Our target was a helix-turn-helix domain from Pseudomonas, and the site poses a mixed chemical problem. One side is an exposed strand, Thr63 to Lys69, whose backbone is free to pair with a binder strand. Its side chains alternate between greasy (Phe66, Ile68) and basic (Arg64, Arg65, Lys69). Next to it lies a helical surface with Val21, Thr27 and Trp31, then a loop holding Arg36, Tyr37 and the lone acid Glu38. A binder must pair with the strand, cover the grease and answer a good deal of positive charge.

The target sequence: MQTTQALPDDLISVHAAAEIVGVSVATLATWRSTGRYELDYFKDFRNVYYSRSECIAFRKAHTRRFSIKKAS

Our starting design was an 86-residue minibinder. Its strand 4 paired with the target strand, its helix 2 covered Phe66 and Ile68, and Glu34 and Asp37 reached toward the target's helix and loop.

The starting sequence: MEELLKEVKKRLEKAFSGYNVSIVVESDNTLRVEVDDMAIWWEIEEEEGGVPAVYISVILNPEPSEEDKKILRIMLRIAREILAEQ

Modelled complex:
Amino acid sequence: MQTTQALPDDLISVHAAAEIVGVSVATLATWRSTGRYELDYFKDFRNVYYSRSECIAFRKAHTRRFSIKKAS
Amino acid sequence: MEELLKEVKKRLEKAFSGYNVSIVVESDNTLRVEVDDMAIWWEIEEEEGGVPAVYISVILNPEPSEEDKKILRIMLRIAREILAEQ
């Protein structure tokens, strides 16, 4: 069970990545296919993984938050 | 609050009926919204005096596409309309 590459120590499943980024697994798949965002993924024969720290950094860097309030 | 989330969901489904849309209630005050592959969150909170406020979070590229901007503008308009009715 040795890794053949120097993989990041913080690899997570697509499901865990989706929860951190705040999207569906299907949306992450679409993003991988279209290349809409620069969020790296790592692939073995069957599986896709993400770096937990990169998912956190991505959400922080790409999230815009708008506050909408009733006029006072 | 749950009734307000239901109303938001209803209006979003109507406004984006021509899109691939998914709306999930994540909590008693939060909706996770996907329009095509654009990710948006609605949070509705009570401010001082019990007045609702809406916070919309969105994942955007640094230079968003015109379609992403259009979707965001519609989201913000709906939020303003709902709050005006409160």

Every structure and every binding outcome here was computed, not measured, so take each as a prediction. Each variant was compared with the template, meaning the best design up to that point.

## Variant 1: E34L/L60Y

This variant put leucine at position 34 in strand 2 and tyrosine at position 60 in the loop after strand 4. Its predicted affinity was lower, and the template stayed. In the template, the Glu34 side chain hydrogen-bonded to target Ser24 and Thr27, while Leu60 paired through its backbone with His62. The model gave no reliable placement for the variant, so its new contacts are unknown. One plausible factor is that leucine cannot make the hydrogen bonds glutamate made.

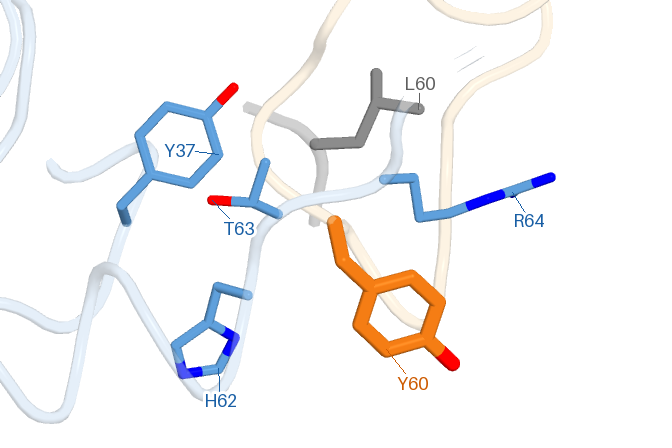
L60Y, with the old side chain in gray, the new one in orange and target residues Tyr37, His62, Thr63 and Arg64 in blue. Throughout, dashed lines are the polar contacts of just the one model drawn; the text follows the consensus of the predictions, so the two can differ.

## Variant 2: S57L/A79R

Here Ser57, in strand 4, became leucine, and Ala79, in helix 2, became arginine. Predicted affinity was much lower, so neither mutation was kept. Ser57 had only grazed Thr63, Arg64 and Arg65, and Ala79 had rested against Ile68. Again no trustworthy pose came back. We can infer that a long, charged arginine suits the spot beside greasy Ile68 poorly, but the two mutations were not separated.

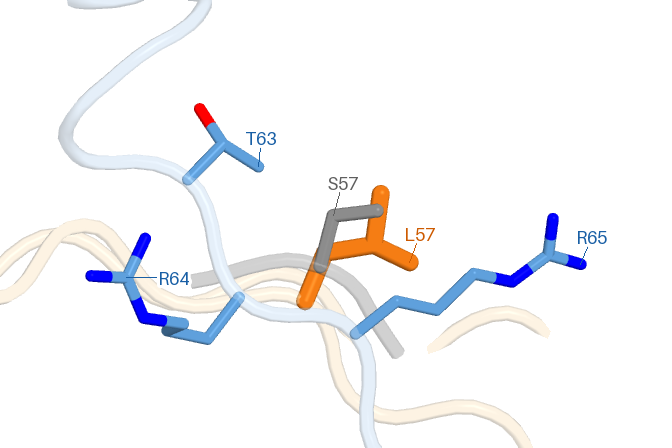
S57L beside target residues Thr63, Arg64 and Arg65.

## Variant 3: L72F/A79N

Both mutations were in helix 2: leucine to phenylalanine at 72 and alanine to asparagine at 79. The predicted affinity came out lower, and the template was unchanged. Leu72 had packed against Phe66 and Ala79 against Ile68. With no dependable pose, the contacts cannot tell us why. Polar asparagine facing Ile68 is one possible reason.

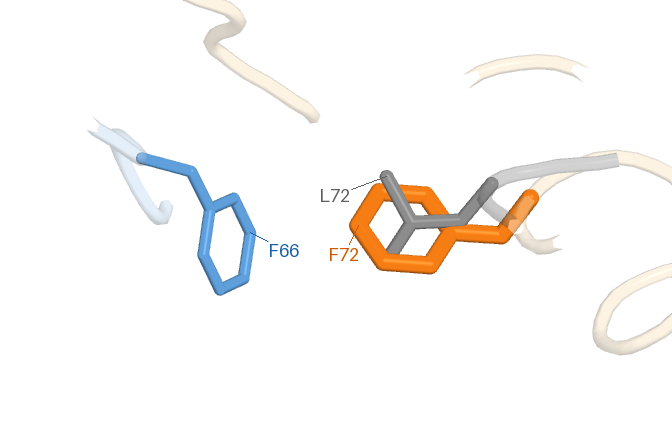
L72F beside target residue Phe66.

## Variant 4: V54L/V58S

Two strand 4 valines changed, Val54 to leucine and Val58 to serine. Predicted affinity was lower; the template held. Both positions kept their backbone pairing, 54 with Ile68 and 58 with Arg64. What disappeared was side-chain packing: Val54 had touched Ile68, and Val58 had touched Arg64 and Phe66. Asn61 also lost its hydrogen bond to the backbone of Arg36. The lost greasy contact may have contributed.

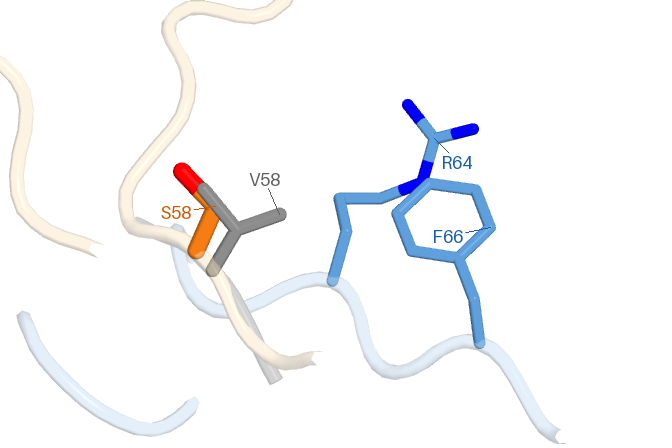
V58S beside target residues Arg64 and Phe66.

## Variant 5: P52K/V58A

This one changed Pro52, at the start of strand 4, to lysine and Val58 to alanine. Its predicted affinity was higher, so both mutations entered the template. Pro52 had made no steady contact; Lys52 paired backbone to backbone with Lys70, lengthening the strand pairing. Ala58 kept its backbone bonds to Arg64 but lost the packing on Arg64 and Phe66, much as serine had. That loss, then, does not by itself rule out a better prediction. The added pairing at 52 is a reasonable explanation, though the mutations came together.

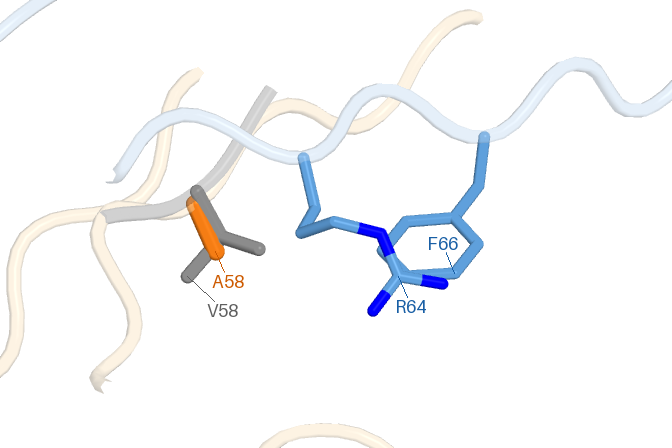
V58A beside target residues Arg64 and Phe66.

## Variant 6: I59V/L60V/L76I

Three greasy residues were swapped for close relatives: Ile59 at the end of strand 4, Leu60 in the loop and Leu76 in helix 2. Predicted affinity was lower, and none was carried forward. Yet Val59 still packed on Trp31, Tyr37 and Phe58, Val60 still covered Arg64, and Ile76 even added Ile68 to its contact with Phe66. Some contacts elsewhere faded, including those of Arg32 and Trp41 with Gly22. The contacts do not clearly explain the drop.

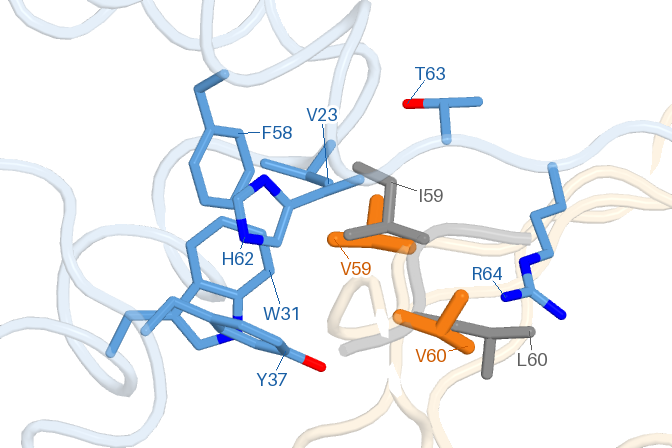
I59V and L60V among target residues Val23, Trp31, Tyr37, Phe58, His62, Thr63 and Arg64.

## Variant 7: E34Q/D68K

Glu34 became glutamine, and Asp68, in helix 2, became lysine. The predicted affinity was much lower, leaving the template as it was. Glu34 had bonded to Ser24 and Thr27, and Asp68 had formed a salt bridge with Arg36. No firm pose was available for the variant. Lysine would set like charge against Arg36, which is a likely part of the trouble.

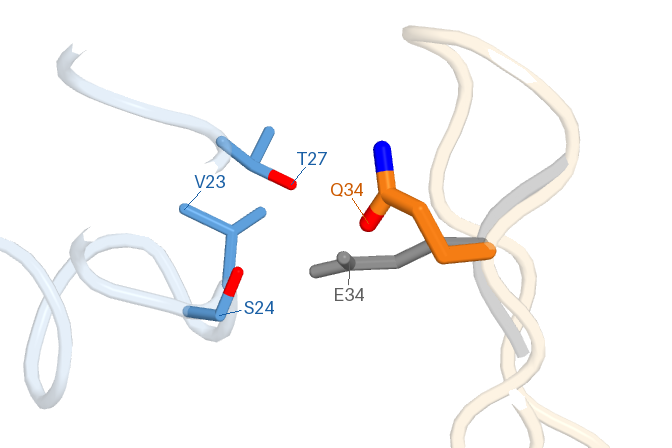
E34Q, laid onto the earlier design's pose, beside target residues Val23, Ser24 and Thr27.

## Variant 8: L60G/R80Y

Leu60 was cut back to glycine, and Arg80, in helix 2, became tyrosine. Predicted affinity was much lower; the template carried on. Gly60 kept its backbone pairing with His62 but, having no side chain, lost the packing on Arg64. Tyr80 only brushed Ile68, where Arg80 had packed. Ile59 also let go of Trp31. Less side-chain cover fits the result, but it cannot be assigned to one mutation.

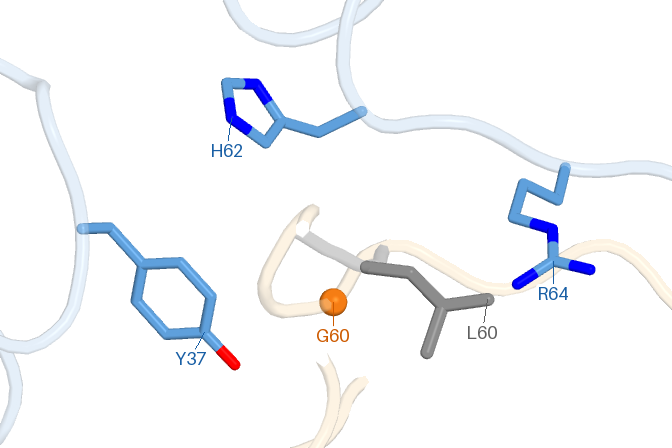
L60G beside target residues Tyr37, His62 and Arg64.

## Variant 9: L72A/L76F

In helix 2, Leu72 shrank to alanine and Leu76 grew to phenylalanine. The result was a lower predicted affinity, and the template stayed put. Ala72 had no steady contact, whereas Leu72 had packed on Phe66. Phe76 touched both Phe66 and Ile68, one more than Leu76 had. Perhaps alanine was simply too small, and the larger neighbor did not make up for it.

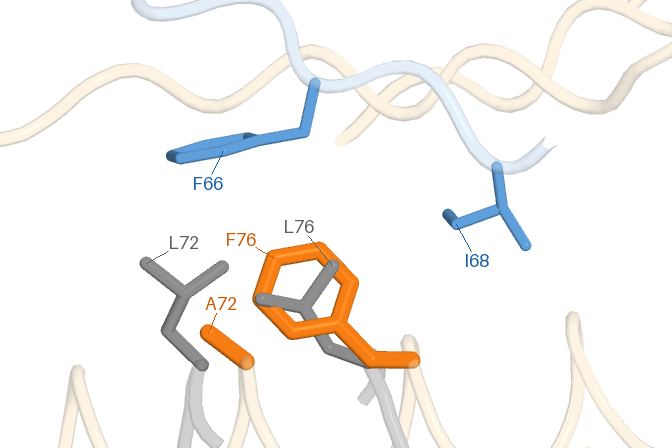
L76F and L72A beside target residues Phe66 and Ile68.

## Variant 10: K52S/P62S

Serine replaced both Lys52 and the loop residue Pro62. Predicted affinity was about the same, so the template was kept. Ser52 held the same backbone pairing with Lys70, which suggests that the lysine side chain matters little there. Pro62 had only grazed His62, and Ser62 made no steady contact.

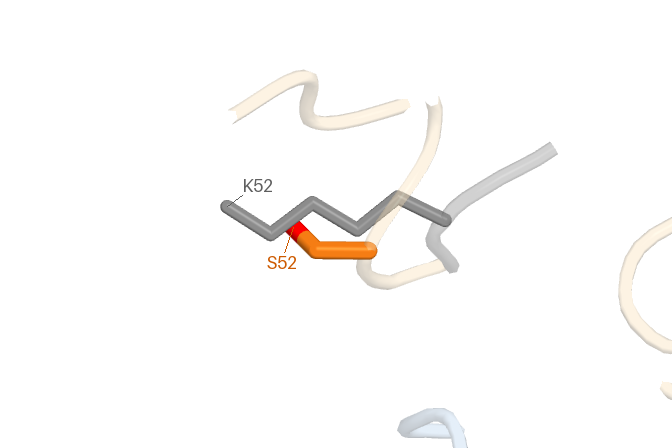
K52S, with no target residue close enough to be drawn.

## Variant 11: V54M/I59H

Val54 became methionine and Ile59 became histidine. Predicted affinity was lower, and neither was adopted. Met54 kept the backbone pairing with Ile68. The His59 side chain gained a hydrogen bond to the backbone of Val21 and packed on Val21 and Trp31, but contact with the side chains of Tyr37 and Phe58 was lost. A polar ring may be a poor trade for isoleucine in such a greasy, aromatic pocket.

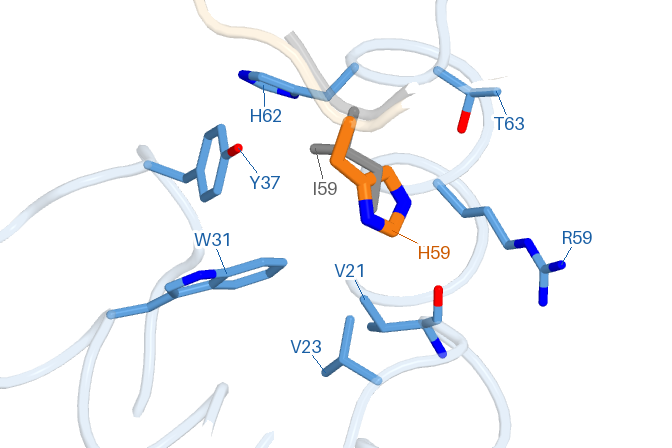
I59H among target residues Val21, Val23, Trp31, Tyr37, Arg59, His62 and Thr63.

## Variant 12: E34Q/V54A

E34Q returned, this time with alanine at 54. Predicted affinity was about the same, and the template remained. Gln34 kept a hydrogen bond to Thr27 but lost those to Ser24. Ala54 kept its backbone pairing with Ile68. Since E34Q was tolerated in this pairing, D68K looks the likelier culprit in variant 7, though that is still an inference.

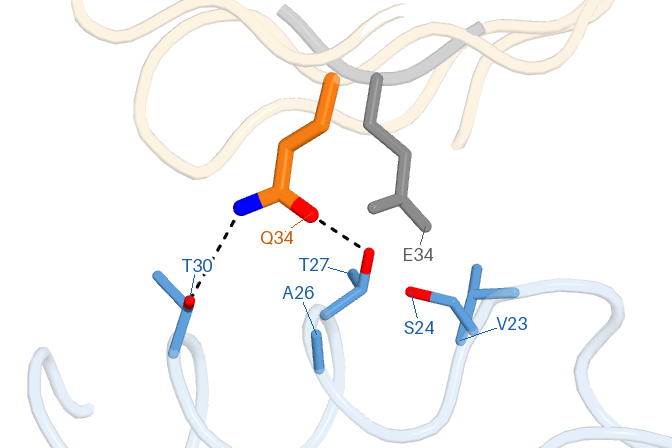
E34Q beside target residues Val23, Ser24, Ala26, Thr27 and Thr30.

## Variant 13: D37G/N61D

Two loop residues changed, Asp37 to glycine and Asn61 to aspartate. Predicted affinity was lower, so the template did not move. Asp37 had formed a salt bridge with Arg36, a backbone hydrogen bond to Trp31 and packing around both. Gly37 merely skimmed that area. Asp61 still packed on Tyr37 but no longer bonded to the backbone of Arg36. Losing the charge partner for Arg36 may have hurt.

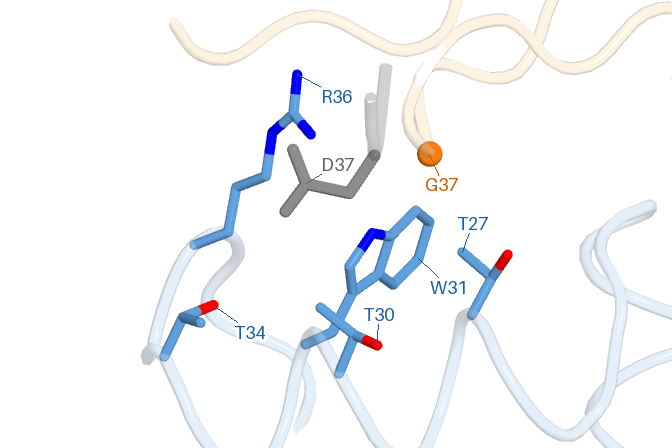
D37G beside target residues Thr27, Thr30, Trp31, Thr34 and Arg36.

## Variant 14: D37G/S57D/N61P

D37G came back, now with aspartate at 57 and proline at 61. This time predicted affinity was higher, and all three mutations joined the template. Gly37 again gave up the salt bridge but kept its backbone bond to Trp31. Asp57 formed a new salt bridge with Arg65, and Pro61 packed on Arg36 and Tyr37. A negative charge facing a basic strand is a sensible reason for the gain, but S57D and N61P were not tested apart.

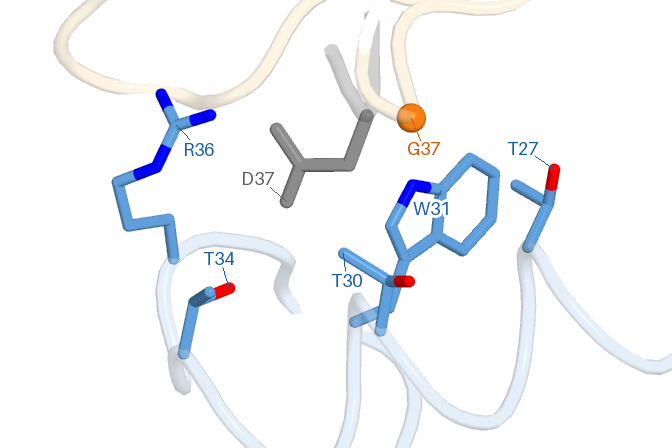
D37G, in this second combination, beside target residues Thr27, Thr30, Trp31, Thr34 and Arg36.

## Variant 15: M38F/W41Q

Both mutations were in strand 3: Met38 to phenylalanine and Trp41 to glutamine. Predicted affinity was higher, and both were carried forward. The contacts offer little explanation. Phe38 grazed Tyr37 just as Met38 had, and Gln41 only brushed Arg59, where Trp41 had packed on Gly22. Nearby, Arg32 gained contact with Val23.

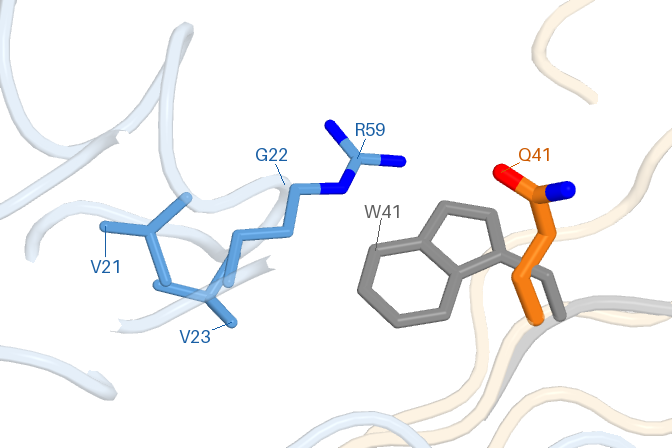
W41Q beside target residues Val21, Gly22, Val23 and Arg59.

## Variant 16: E34D/I56G

Glu34 was shortened to aspartate, and Ile56, in the middle of strand 4, became glycine. Predicted affinity was much lower; the template was retained. Asp34 kept its hydrogen bonds to Ser24 and Thr27 but lost contact with Val23. Gly56 kept its backbone pairing with Phe66. Such small changes in contact do not account for so large a drop.

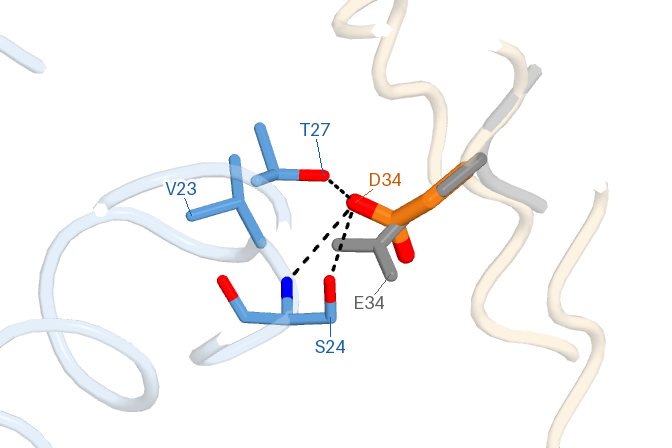
E34D beside target residues Val23, Ser24 and Thr27.

## Variant 17: R32V/Y55D

Arg32, in strand 2, became valine, and Tyr55, in strand 4, became aspartate. Predicted affinity was much lower, and neither was kept. The Arg32 side chain had hydrogen-bonded to the backbone of Gly22 and packed on Gly22 and Val23; Val32 barely reached Gly22. Asp55 still packed on Arg65 and exchanged its packing on Ser67 for a hydrogen bond. Nonpolar valine cannot replace arginine's hydrogen bond, which may be part of the answer.

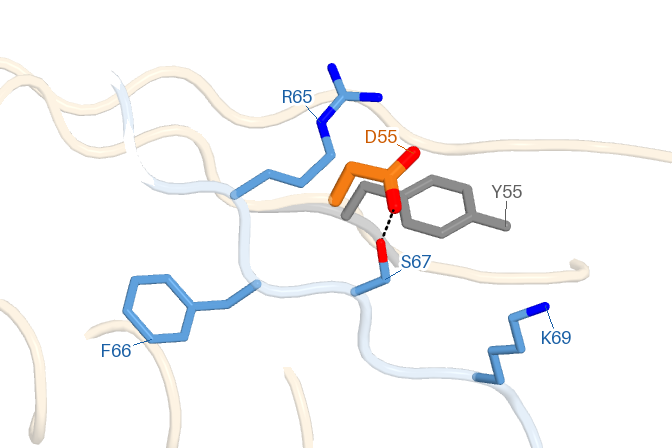
Y55D beside target residues Arg65, Phe66, Ser67 and Lys69.

## The final design

The best design was therefore the template from variant 15, carrying P52K/V58A, D37G/S57D/N61P and M38F/W41Q. Its predicted affinity was much higher than that of the starting design.

The final sequence: MEELLKEVKKRLEKAFSGYNVSIVVESDNTLRVEVDGFAIQWEIEEEEGGVKAVYIDAILPPEPSEEDKKILRIMLRIAREILAEQ

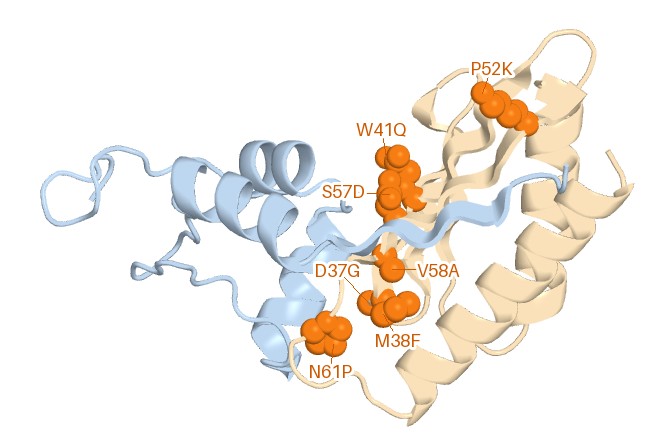
The whole final complex, with the target in pale blue, the binder in pale orange and the side chains that differ from the start as orange spheres.

## What this site asks for

The predictions favor a binder strand that pairs along the target's exposed strand, through positions 52, 54, 56, 58 and 60. At 52, lysine and serine served about equally well. At 58, alanine was part of a gain. Pairing alone was not enough, since several variants kept it and still fell.

They also favor greasy side chains of the original shape: isoleucine at 59 against Trp31 and Phe58, leucine at 60 over Arg64, and leucines at 72 and 76 against Phe66. Every replacement tried at these four came with a lower prediction, though always alongside another mutation. Small alanine at 79 seems the safer choice beside Ile68.

For the basic residues, acids look useful: Asp57 and Glu43 toward Arg65, and Asp68 toward Arg36. Position 37 shows that not every acid is essential, since glycine there appeared in both a lower and a higher prediction. Position 34 wants a side chain that can hydrogen-bond to Thr27, with glutamate or glutamine both workable, and Arg32 is worth keeping for Gly22.

What to avoid, with the caution due to paired mutations, is positive charge facing Arg36, a bulky or charged residue at 79, and glycine at 56 or 60.